# Side-chain swaps in a nanobody designed against a Lachnospiraceae acylphosphatase

Target acylphosphatase: MTIRRYYKVYGEVQAVGFRHFSKVVADEYHLTGYVRNEYDGSVTIEVQGEEDIVRNFLEEVEKVSYHIEISRFSWENLAICSQETSFSIL

Starting nanobody: QVQLVESGGGLVQPGGRLRLSCAASGFTVSTASMQWYRQSPGTERELVAAIFAGTGETDYGDSVKGRFTISRDNAKTTVYLEMNSLKPEDTATYYCSALIRLRHYWGRGTQVTVSS

Predicted complex (target, then binder):
Amino acid sequence: MTIRRYYKVYGEVQAVGFRHFSKVVADEYHLTGYVRNEYDGSVTIEVQGEEDIVRNFLEEVEKVSYHIEISRFSWENLAICSQETSFSIL
Amino acid sequence: QVQLVESGGGLVQPGGRLRLSCAASGFTVSTASMQWYRQSPGTERELVAAIFAGTGETDYGDSVKGRFTISRDNAKTTVYLEMNSLKPEDTATYYCSALIRLRHYWGRGTQVTVSS
């Protein structure tokens, strides 16, 4: 089942590589969406694809990332965006 | 088997430049995300620059943005790091890494020392 999820992620998450590895993980699992650093030091992600992978997305990104520590995050499921074909770094 | 061999490190004065090379074998360079990391004694390994599989999009650490450039030559199976305006704080061992199917492979590193 395809779902779309918003994540807002806090911690040592604007260190080099978090957005890069988010895209690497998303591309490996054929997910779509985006990742963006926010001015308050948090990271926003919308990620869409297979439900089990979307639910585990942050864990998968952490596994391949050095020096990234997620201290907390929030999430919300969103409506599917059917025209989206890639995962972008914004 | 995957192998990564870094070269091009050395001693350079502040403000100088170096070009690092990472010769890759055992995989197709264009199909992997490639990265340069660095580590100074007593510190954790730090991502310096990355180049994405396929498209060649790049990303950089804030401390090197505008001074360093990552590139790749798919025909030569080599990834480069052009380092300009070098500072003493850039002194580190520099490691090439390939991320293949979510697993990192590492070279042995090459030393860069920026000192007067």
């Amino acid at each position: 089942m395809t779902i779309r999820r918003y994540y807002k992620v806090y911690g040592e998450v604007q260190a080099v590589g978090f957005r890069h590895f988010s895209k690497v993980v998303a591309d490996e699992y054929h997910l779509t969406g985006y990742v963006r650093n926010e001015y308050d030091g948090s990271v926003t992600i919308e990620v869409q694809g297979e439900e089990d992978i979307v639910r585990n997305f942050l864990e998968e990104v952490e596994k391949v990332s050095y020096h990234i520590e997620i201290s907390r995050f929030s999430w919300e499921n969103l409506a599917i965006c059917s025209q989206e074909t890639s995962f972008s770094i914004l | 088997q995957v192998q990564l061999v870094e070269s091009g490190g050395g001693l350079v004065q502040p403000g100088g430049r170096l070009r690092l090379s990472c010769a890759a074998s055992g995989f197709t360079v264009s199909t992997a995300s490639m990265q340069w990391y660095r580590q100074s004694p007593g510190t954790e390994r730090e991502l310096v620059a990355a180049i994405f599989a396929g498209t060649g999009e790049t990303d950089y650490g804030d401390s090197v943005k505008g001074r360093f450039t990552i590139s790749r030559d798919n025909a030569k199976t080599t990834v480069y790091l052009e380092m300009n305006s070098l500072k003493p704080e850039d002194t580190a061992t520099y490691y090439c890494s390939a991320l293949i199917r979510l697993r990192h492979y590492w070279g042995r590193g090459t030393q860069v020392t920026v000192s007067s």

The site is a helical face of the target, including His20, Phe21, Lys23, Val24 and Glu28, bordered by loops bearing Val16, Tyr66, His67 and Ile89. The nanobody meets it with its three binding loops (CDR1 to CDR3) and part of its framework. Both chains are numbered sequentially, without an antibody numbering scheme.

All structures and outcomes are computed, and none is confirmed by experiment. Each mutant is built on, and compared with, the best design so far, called the working design. Swaps are always in the binder.

## 1. Phe52Asn

Phe52, in CDR2, rests against the target's His20, Lys23 and Ile89. The predicted effect of Phe52Asn on binding is favorable, and the mutant becomes the working design. Asparagine only grazes His20 and Lys23, so a small polar group may suit these polar neighbors better than a bulky ring.

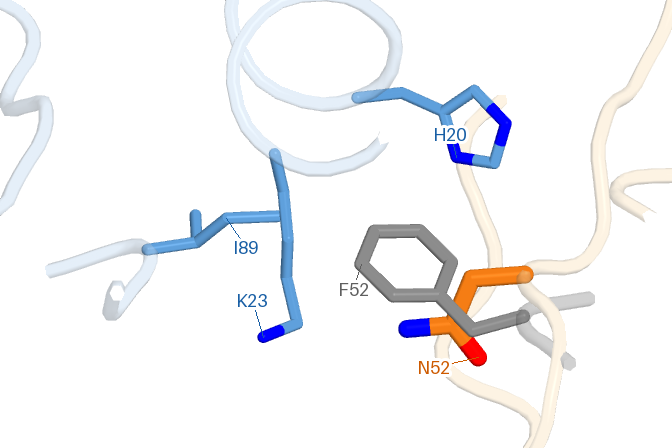
Phe52Asn beside target His20, Lys23 and Ile89, with the old side chain gray, the new one orange and target residues blue. Dashes in these pictures mark polar contacts in a single prediction; the text counts only contacts that most of the models share.

## 2. Asp59Thr

Asp59, in CDR2, lightly touches the target's Gly17 and His20. The binder with Asp59Thr is predicted to underperform the working design. Threonine brushes Val16, His20 and Ile89. Losing the negative charge may matter, but such faint contacts do not explain the result.

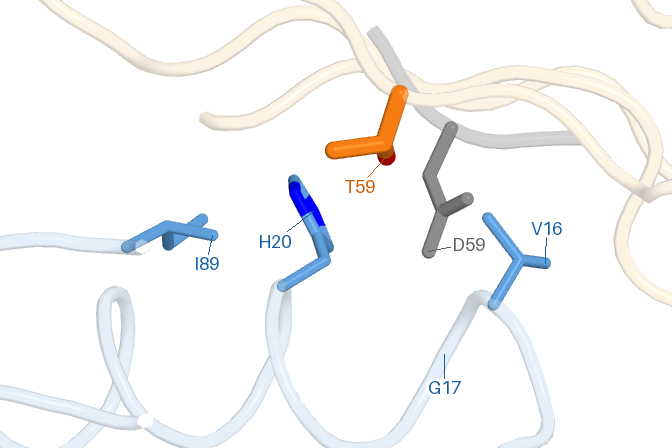
Asp59Thr with target Val16, Gly17, His20 and Ile89.

## 3. Asn52Ile + Arg103Lys + His104Gln

Asn52 grazes the target's His20 and Lys23. In CDR3, Arg103 has no lasting contact, while His104 lies against the target's Val64 and Tyr66 and hydrogen-bonds to the Val64 backbone. Carrying these swaps, the binder is impaired in predicted binding.

Ile52 sits closer to His20 and Lys23, Lys103 stays free, and Gln104 lacks the hydrogen bond. The pose shifts, costing framework Tyr37 its contact with target Tyr66, and Arg45 its backbone hydrogen bond with target His67. No single swap can be blamed.

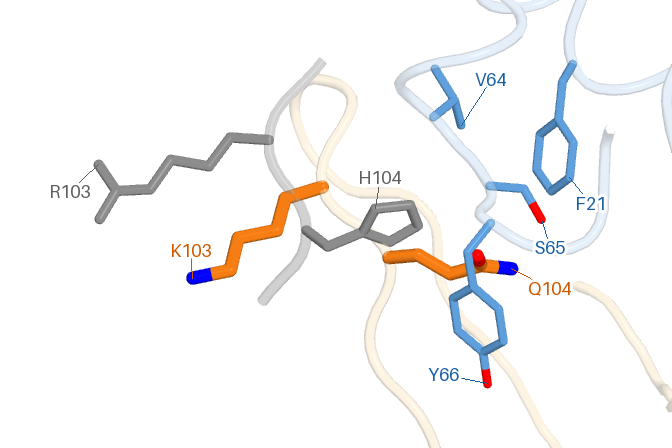
His104Gln and Arg103Lys with target Phe21, Val64, Ser65 and Tyr66.

## 4. Glu57Phe + Leu99Ile + His104Phe

Glu57, in CDR2, skims the target's Lys23 and Ile89. In CDR3, Leu99 meets the target's Phe21, Val24 and Val64, and His104 retains its contacts with Val64 and Tyr66. The computed effect on binding is favorable, and all three swaps enter the working design.

Phe57 lies against Arg19 and Ile89, Ile99 keeps Val24 and Val64, and Phe104 meets Phe21 and Val64 without the hydrogen bond. The binder's Gln35 replaces Ser33 as a hydrogen-bond partner of target His20. Added nonpolar contact plausibly helps, though the credit cannot be divided.

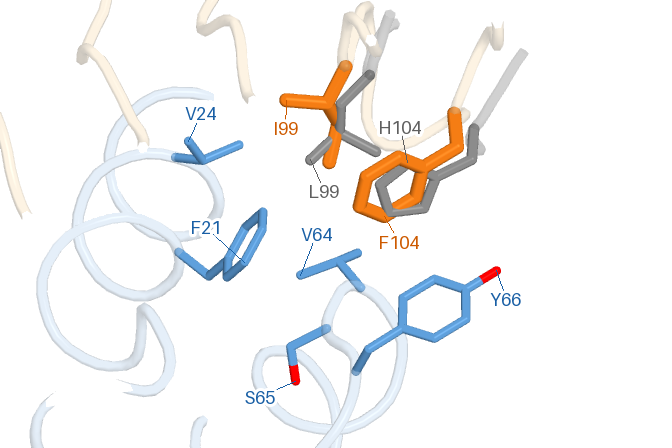
Leu99Ile and His104Phe with target Phe21, Val24, Val64 and Tyr66.

## 5. Met34Gln + Asn52Tyr + Leu102His

Met34, in CDR1, grazes the target's His20, and Asn52 now rests on Lys23. Leu102, in CDR3, nestles among the target's Val24, Val25, Glu28, Tyr29 and Val64. This mutant is predicted to fall far short of the working design. No reliable pose emerges. A polar ring in the largely nonpolar Leu102 site and renewed bulk at 52 are both possible causes.

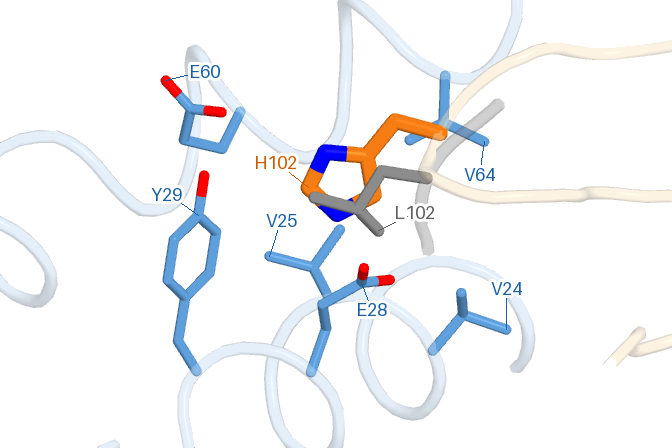
Leu102His with target Val24, Val25, Glu28, Tyr29 and Val64.

## 6. Phe57Leu + Asp59Gly + Phe104Tyr

Phe57 contacts the target's Arg19 and Ile89, Asp59 now forms a salt bridge with Arg19, and Phe104 meets Phe21 and Val64. With these swaps, the binder is severely impaired in predicted binding and cannot be placed with confidence. Glycine cannot form the salt bridge, and altering two partners of Arg19 together may be costly.

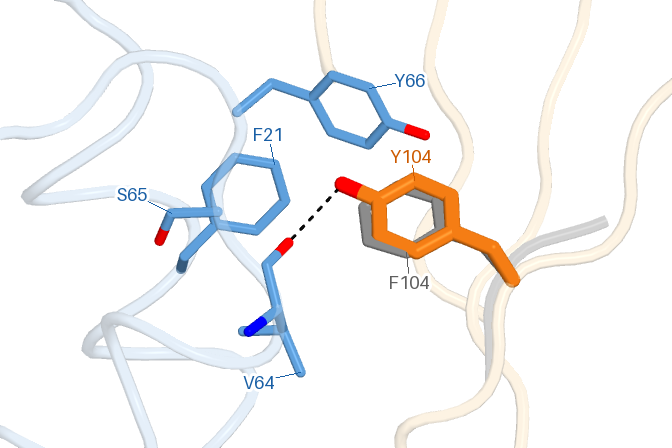
Phe104Tyr with target Phe21, Val64, Ser65 and Tyr66.

## 7. Ile51His + Asn52Asp + Phe104Trp

Ile51, in CDR2, brushes the target's His20, while Asn52 contacts Lys23 and Phe104 contacts Phe21 and Val64. The modelled effect on binding is detrimental.

His51 remains peripheral, and Trp104 adds a hydrogen bond to the Val64 backbone. Asp52 keeps Lys23 but approaches the target's Asp27, and the binder's Leu102 loses Val64. Repulsion between the aspartates is a plausible, untested cause.

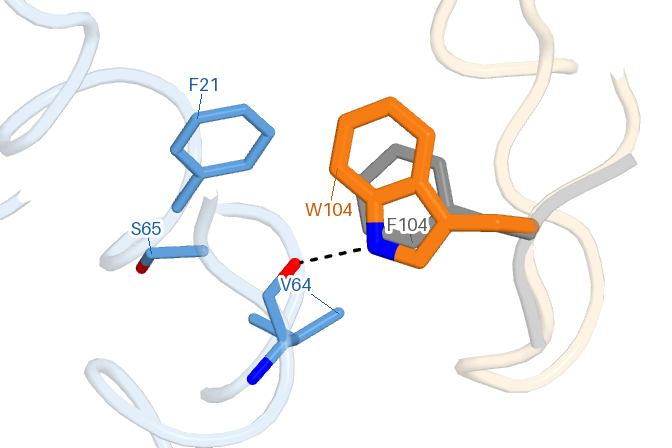
Phe104Trp with target Phe21, Val64 and Ser65.

## 8. Asn52Ile + Phe57Glu + Phe104Gln

Asn52 touches the target's Lys23, Phe57 its Arg19 and Ile89, and Phe104 its Phe21 and Val64. The binder with these swaps is expected to underperform the working design.

Ile52 adds His20, but Glu57 and Gln104 make only glancing contacts, and the binder's Ile99 leaves Val24 and Val64. Thinner nonpolar contact may account for the decline.

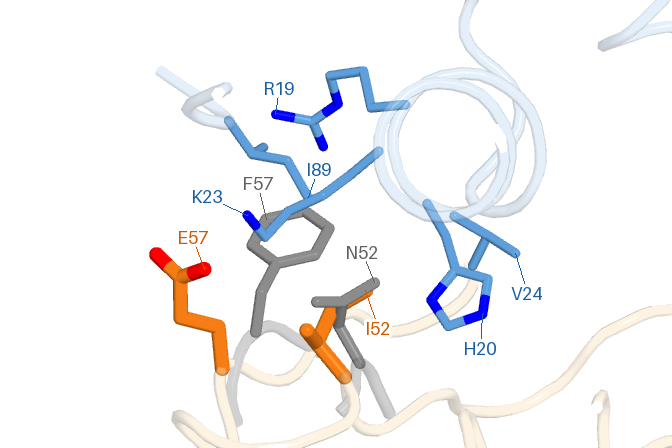
Asn52Ile and Phe57Glu with target Arg19, His20, Lys23 and Ile89.

## 9. Gln35Arg + Ile51Val + Leu102Ser

Gln35 hydrogen-bonds to the target's His20 and touches Phe21. Ile51 skims His20, and Leu102 fills its site between Val24 and Tyr29. Carrying these swaps, the binder is greatly impaired in computed binding, with no trustworthy pose. Serine would leave that site underfilled, and arginine may be too large beside Phe21.

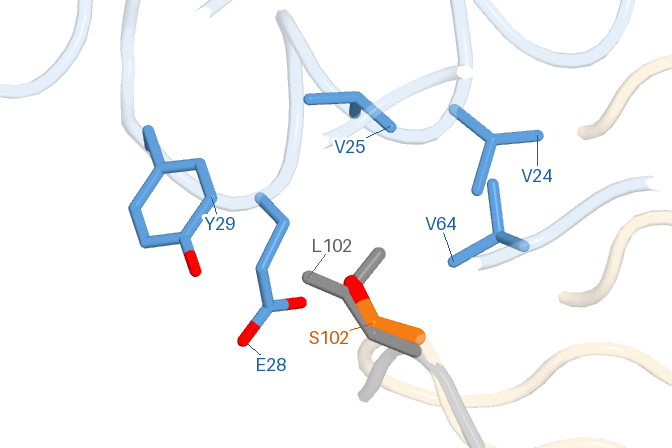
Leu102Ser, laid onto the earlier design's pose, with target Val24, Val25, Glu28, Tyr29 and Val64.

## 10. Ser33Phe + Asp59Asn + Arg101Tyr

Ser33, in CDR1, grazes the target's His20 and Val24. Asp59 pairs with its Arg19, and Arg101, in CDR3, lies against its Glu28. The predicted effect on binding is strongly detrimental, and the placement becomes uncertain. The mutant removes two charges that complement the target and adds bulk at 33, any of which could contribute.

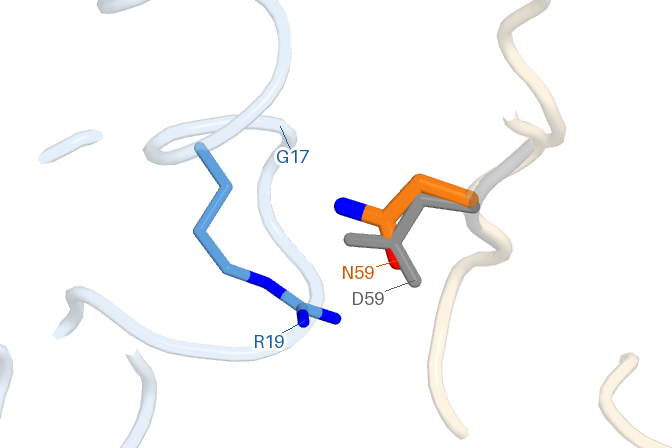
Asp59Asn, laid onto the earlier design's pose, with target Gly17 and Arg19.

## 11. Ile99Ala

Ile99 sits against the target's Val24 and Val64. The binder with Ile99Ala falls far below the working design in predicted binding. Alanine just reaches Val24 and misses Val64. This isolated swap suggests that the position needs enough hydrocarbon to fill the space beside the valines.

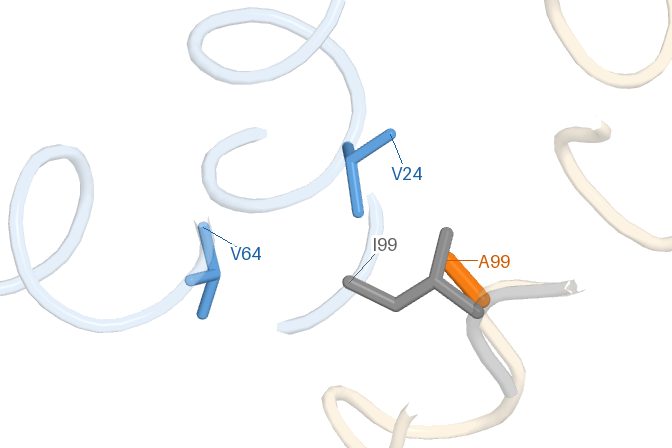
Ile99Ala with target Val24 and Val64.

## 12. Phe104Gln

Phe104 contacts the target's Phe21 and Val64. Carrying Phe104Gln, the binder is essentially unchanged in predicted binding, and the working design keeps phenylalanine.

Glutamine only brushes Val64, which the binder's Ile99 also releases, but Asn52 gains hydrogen bonds to target His20, perhaps in compensation. The ring appears dispensable, so the decline in mutant 8 probably involves the swaps at 52 or 57.

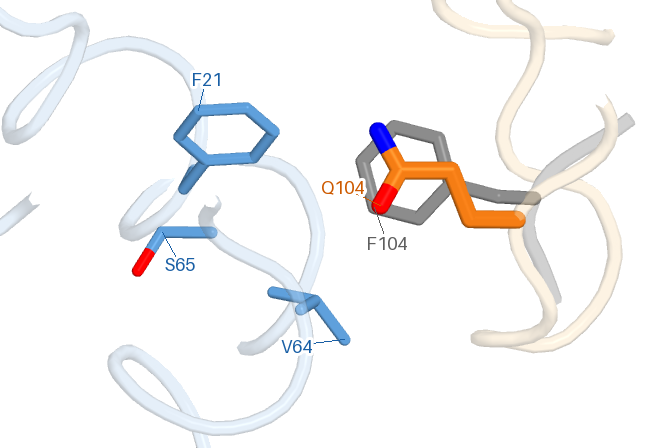
Phe104Gln with target Phe21, Val64 and Ser65.

## 13. Asn52Phe

Asn52 rests on the target's Lys23. The computed effect of restoring phenylalanine is strongly detrimental to binding. The ring contacts His20, Lys23 and Val24, but the binder's Gln35, Phe57 and Ile99 lose Phe21, Arg19 and Val64, respectively. Bulk here seems to unsettle the rest of the interface, consistent with mutant 1.

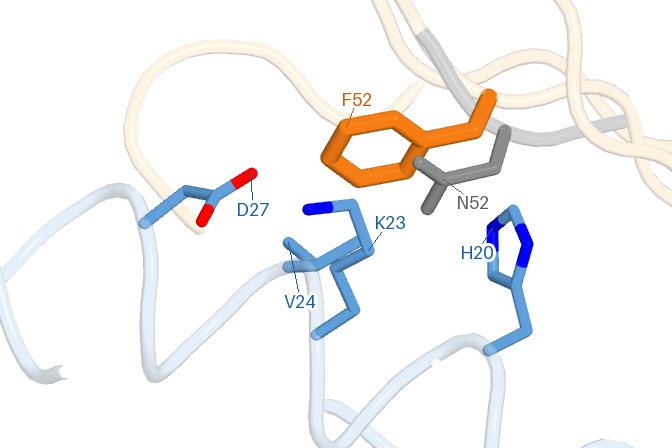
Asn52Phe with target His20, Lys23, Val24 and Asp27.

## 14. Asp59Tyr

Asp59 forms the salt bridge with the target's Arg19. The binder with Asp59Tyr is predicted to underperform the working design by a wide margin.

Tyrosine lies along the target's Ala15, Val16 and Gly17 and hydrogen-bonds to that loop's backbone, while framework Leu47 trades Val16 for Phe21. These gains apparently cannot replace the charge. Threonine also fared worse before the salt bridge appeared, so that pairing may not be aspartate's only contribution.

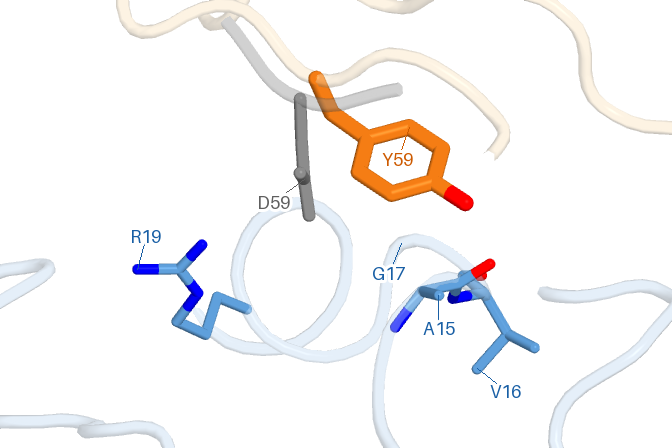
Asp59Tyr with target Ala15, Val16, Gly17 and Arg19.

## 15. Leu102Val

Leu102 touches the target's Val24, Val25, Glu28, Tyr29 and Val64. With Leu102Val, the binder is impaired in modelled binding. Valine retains only Glu28 and Val64, and the binder's Ile99 loses Val64. Although still nonpolar, the side chain is probably too short to fill the site.

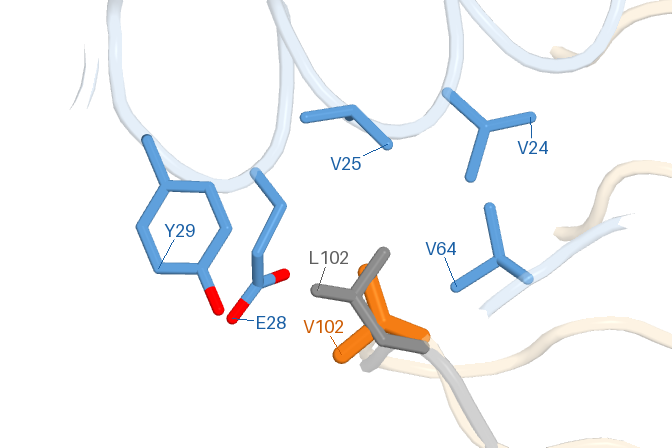
Leu102Val with target Val24, Val25, Glu28, Tyr29 and Val64.

## 16. Ile51Val + Arg101Pro + Leu102Gly

Ile51 grazes the target's His20, Arg101 meets its Glu28, and Leu102 occupies the adjoining nonpolar site. The predicted effect on binding is highly detrimental, and no dependable pose is found. Glycine removes the leucine side chain, and together with proline it may also reshape CDR3.

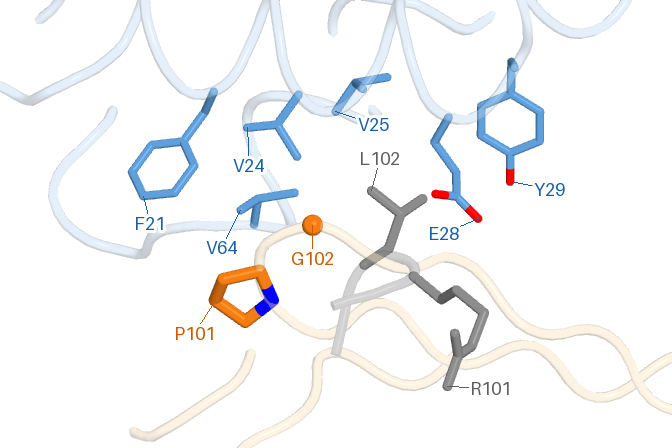
Leu102Gly and Arg101Pro with target Phe21, Val24, Val25, Glu28, Tyr29 and Val64.

## 17. Thr55Trp

Thr55, in CDR2, lightly touches the target's Lys23. The binder with Thr55Trp roughly matches the working design in predicted binding, and threonine is retained.

Tryptophan finds no stable partner, suggesting that the position lies outside the main interface. Elsewhere, the binder's Asn52 gains hydrogen bonds to target His20, while Arg45 loses Tyr66 and His67, and Leu102 loses Val64.

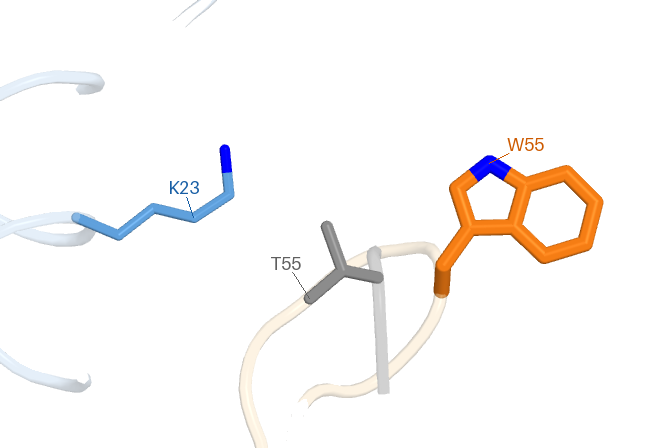
Thr55Trp with target Lys23.

## 18. Ala50Gly + Arg101Asn + Leu102Asn

Ala50, in CDR2, contacts the target's His20, Arg101 its Glu28, and Leu102 the site around Val25 and Tyr29. Carrying these swaps, the binder is heavily impaired in expected binding, and its position is unresolved. Asparagine resembles leucine in shape but is polar, a likely mismatch, though the lost methyl group at 50 and charge at 101 may also count.

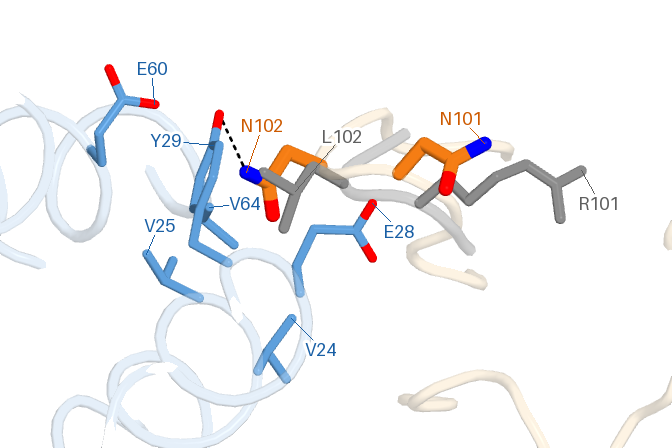
Leu102Asn and Arg101Asn with target Val24, Val25, Glu28, Tyr29 and Val64.

## 19. Leu102Ile

Leu102 reaches across the target's Val24, Val25, Glu28 and Val64 to Tyr29. The predicted effect of Leu102Ile on binding is detrimental. Isoleucine keeps all these partners except Tyr29, and the binder's Ile99 loses Val64. Valine shares both losses, suggesting that branching next to the backbone fits less well than leucine's more distant fork.

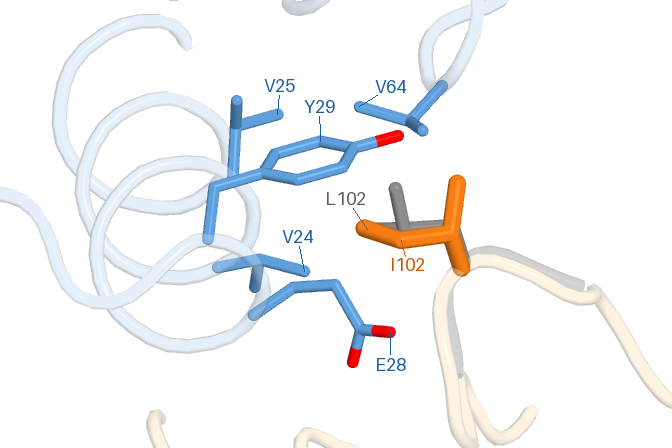
Leu102Ile with target Val24, Val25, Glu28, Tyr29 and Val64.

## What the target favors

The best design overall is mutant 4, which carries Phe52Asn + Glu57Phe + Leu99Ile + His104Phe. Its predicted binding is far better than that of the starting nanobody, and its interface is modelled with moderate confidence.

Final nanobody: QVQLVESGGGLVQPGGRLRLSCAASGFTVSTASMQWYRQSPGTERELVAAINAGTGFTDYGDSVKGRFTISRDNAKTTVYLEMNSLKPEDTATYYCSAIIRLRFYWGRGTQVTVSS

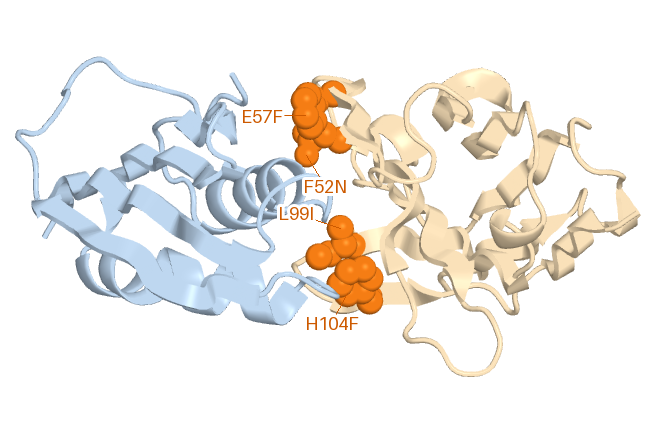
The final complex, with the target pale blue, the binder pale orange and side chains that differ from the start as orange spheres.

The predictions favor nonpolar CDR3 side chains against the target's Val24, Val25, Tyr29 and Val64: a substantial one such as isoleucine at binder position 99, and leucine in particular at 102. In CDR2, they favor a small, neutral, polar residue at 52 beside target His20 and Lys23, and aspartate at 59 opposite Arg19.

Phe57 against target Arg19 and Ile89, Gln35 at His20 and Arg101 at Glu28 belong to the preferred interface, but none is tested alone. The framework contacts with target Val16, Tyr66 and His67 come from residues that are never swapped. Position 104 tolerates glutamine, and 55 tolerates tryptophan.

The predictions argue against trimming 99, shortening or rebranching 102, placing a bulky ring at 52 and replacing the aspartate at 59. Extra contacts at one position are a poor guide when they come at the expense of the surrounding interface.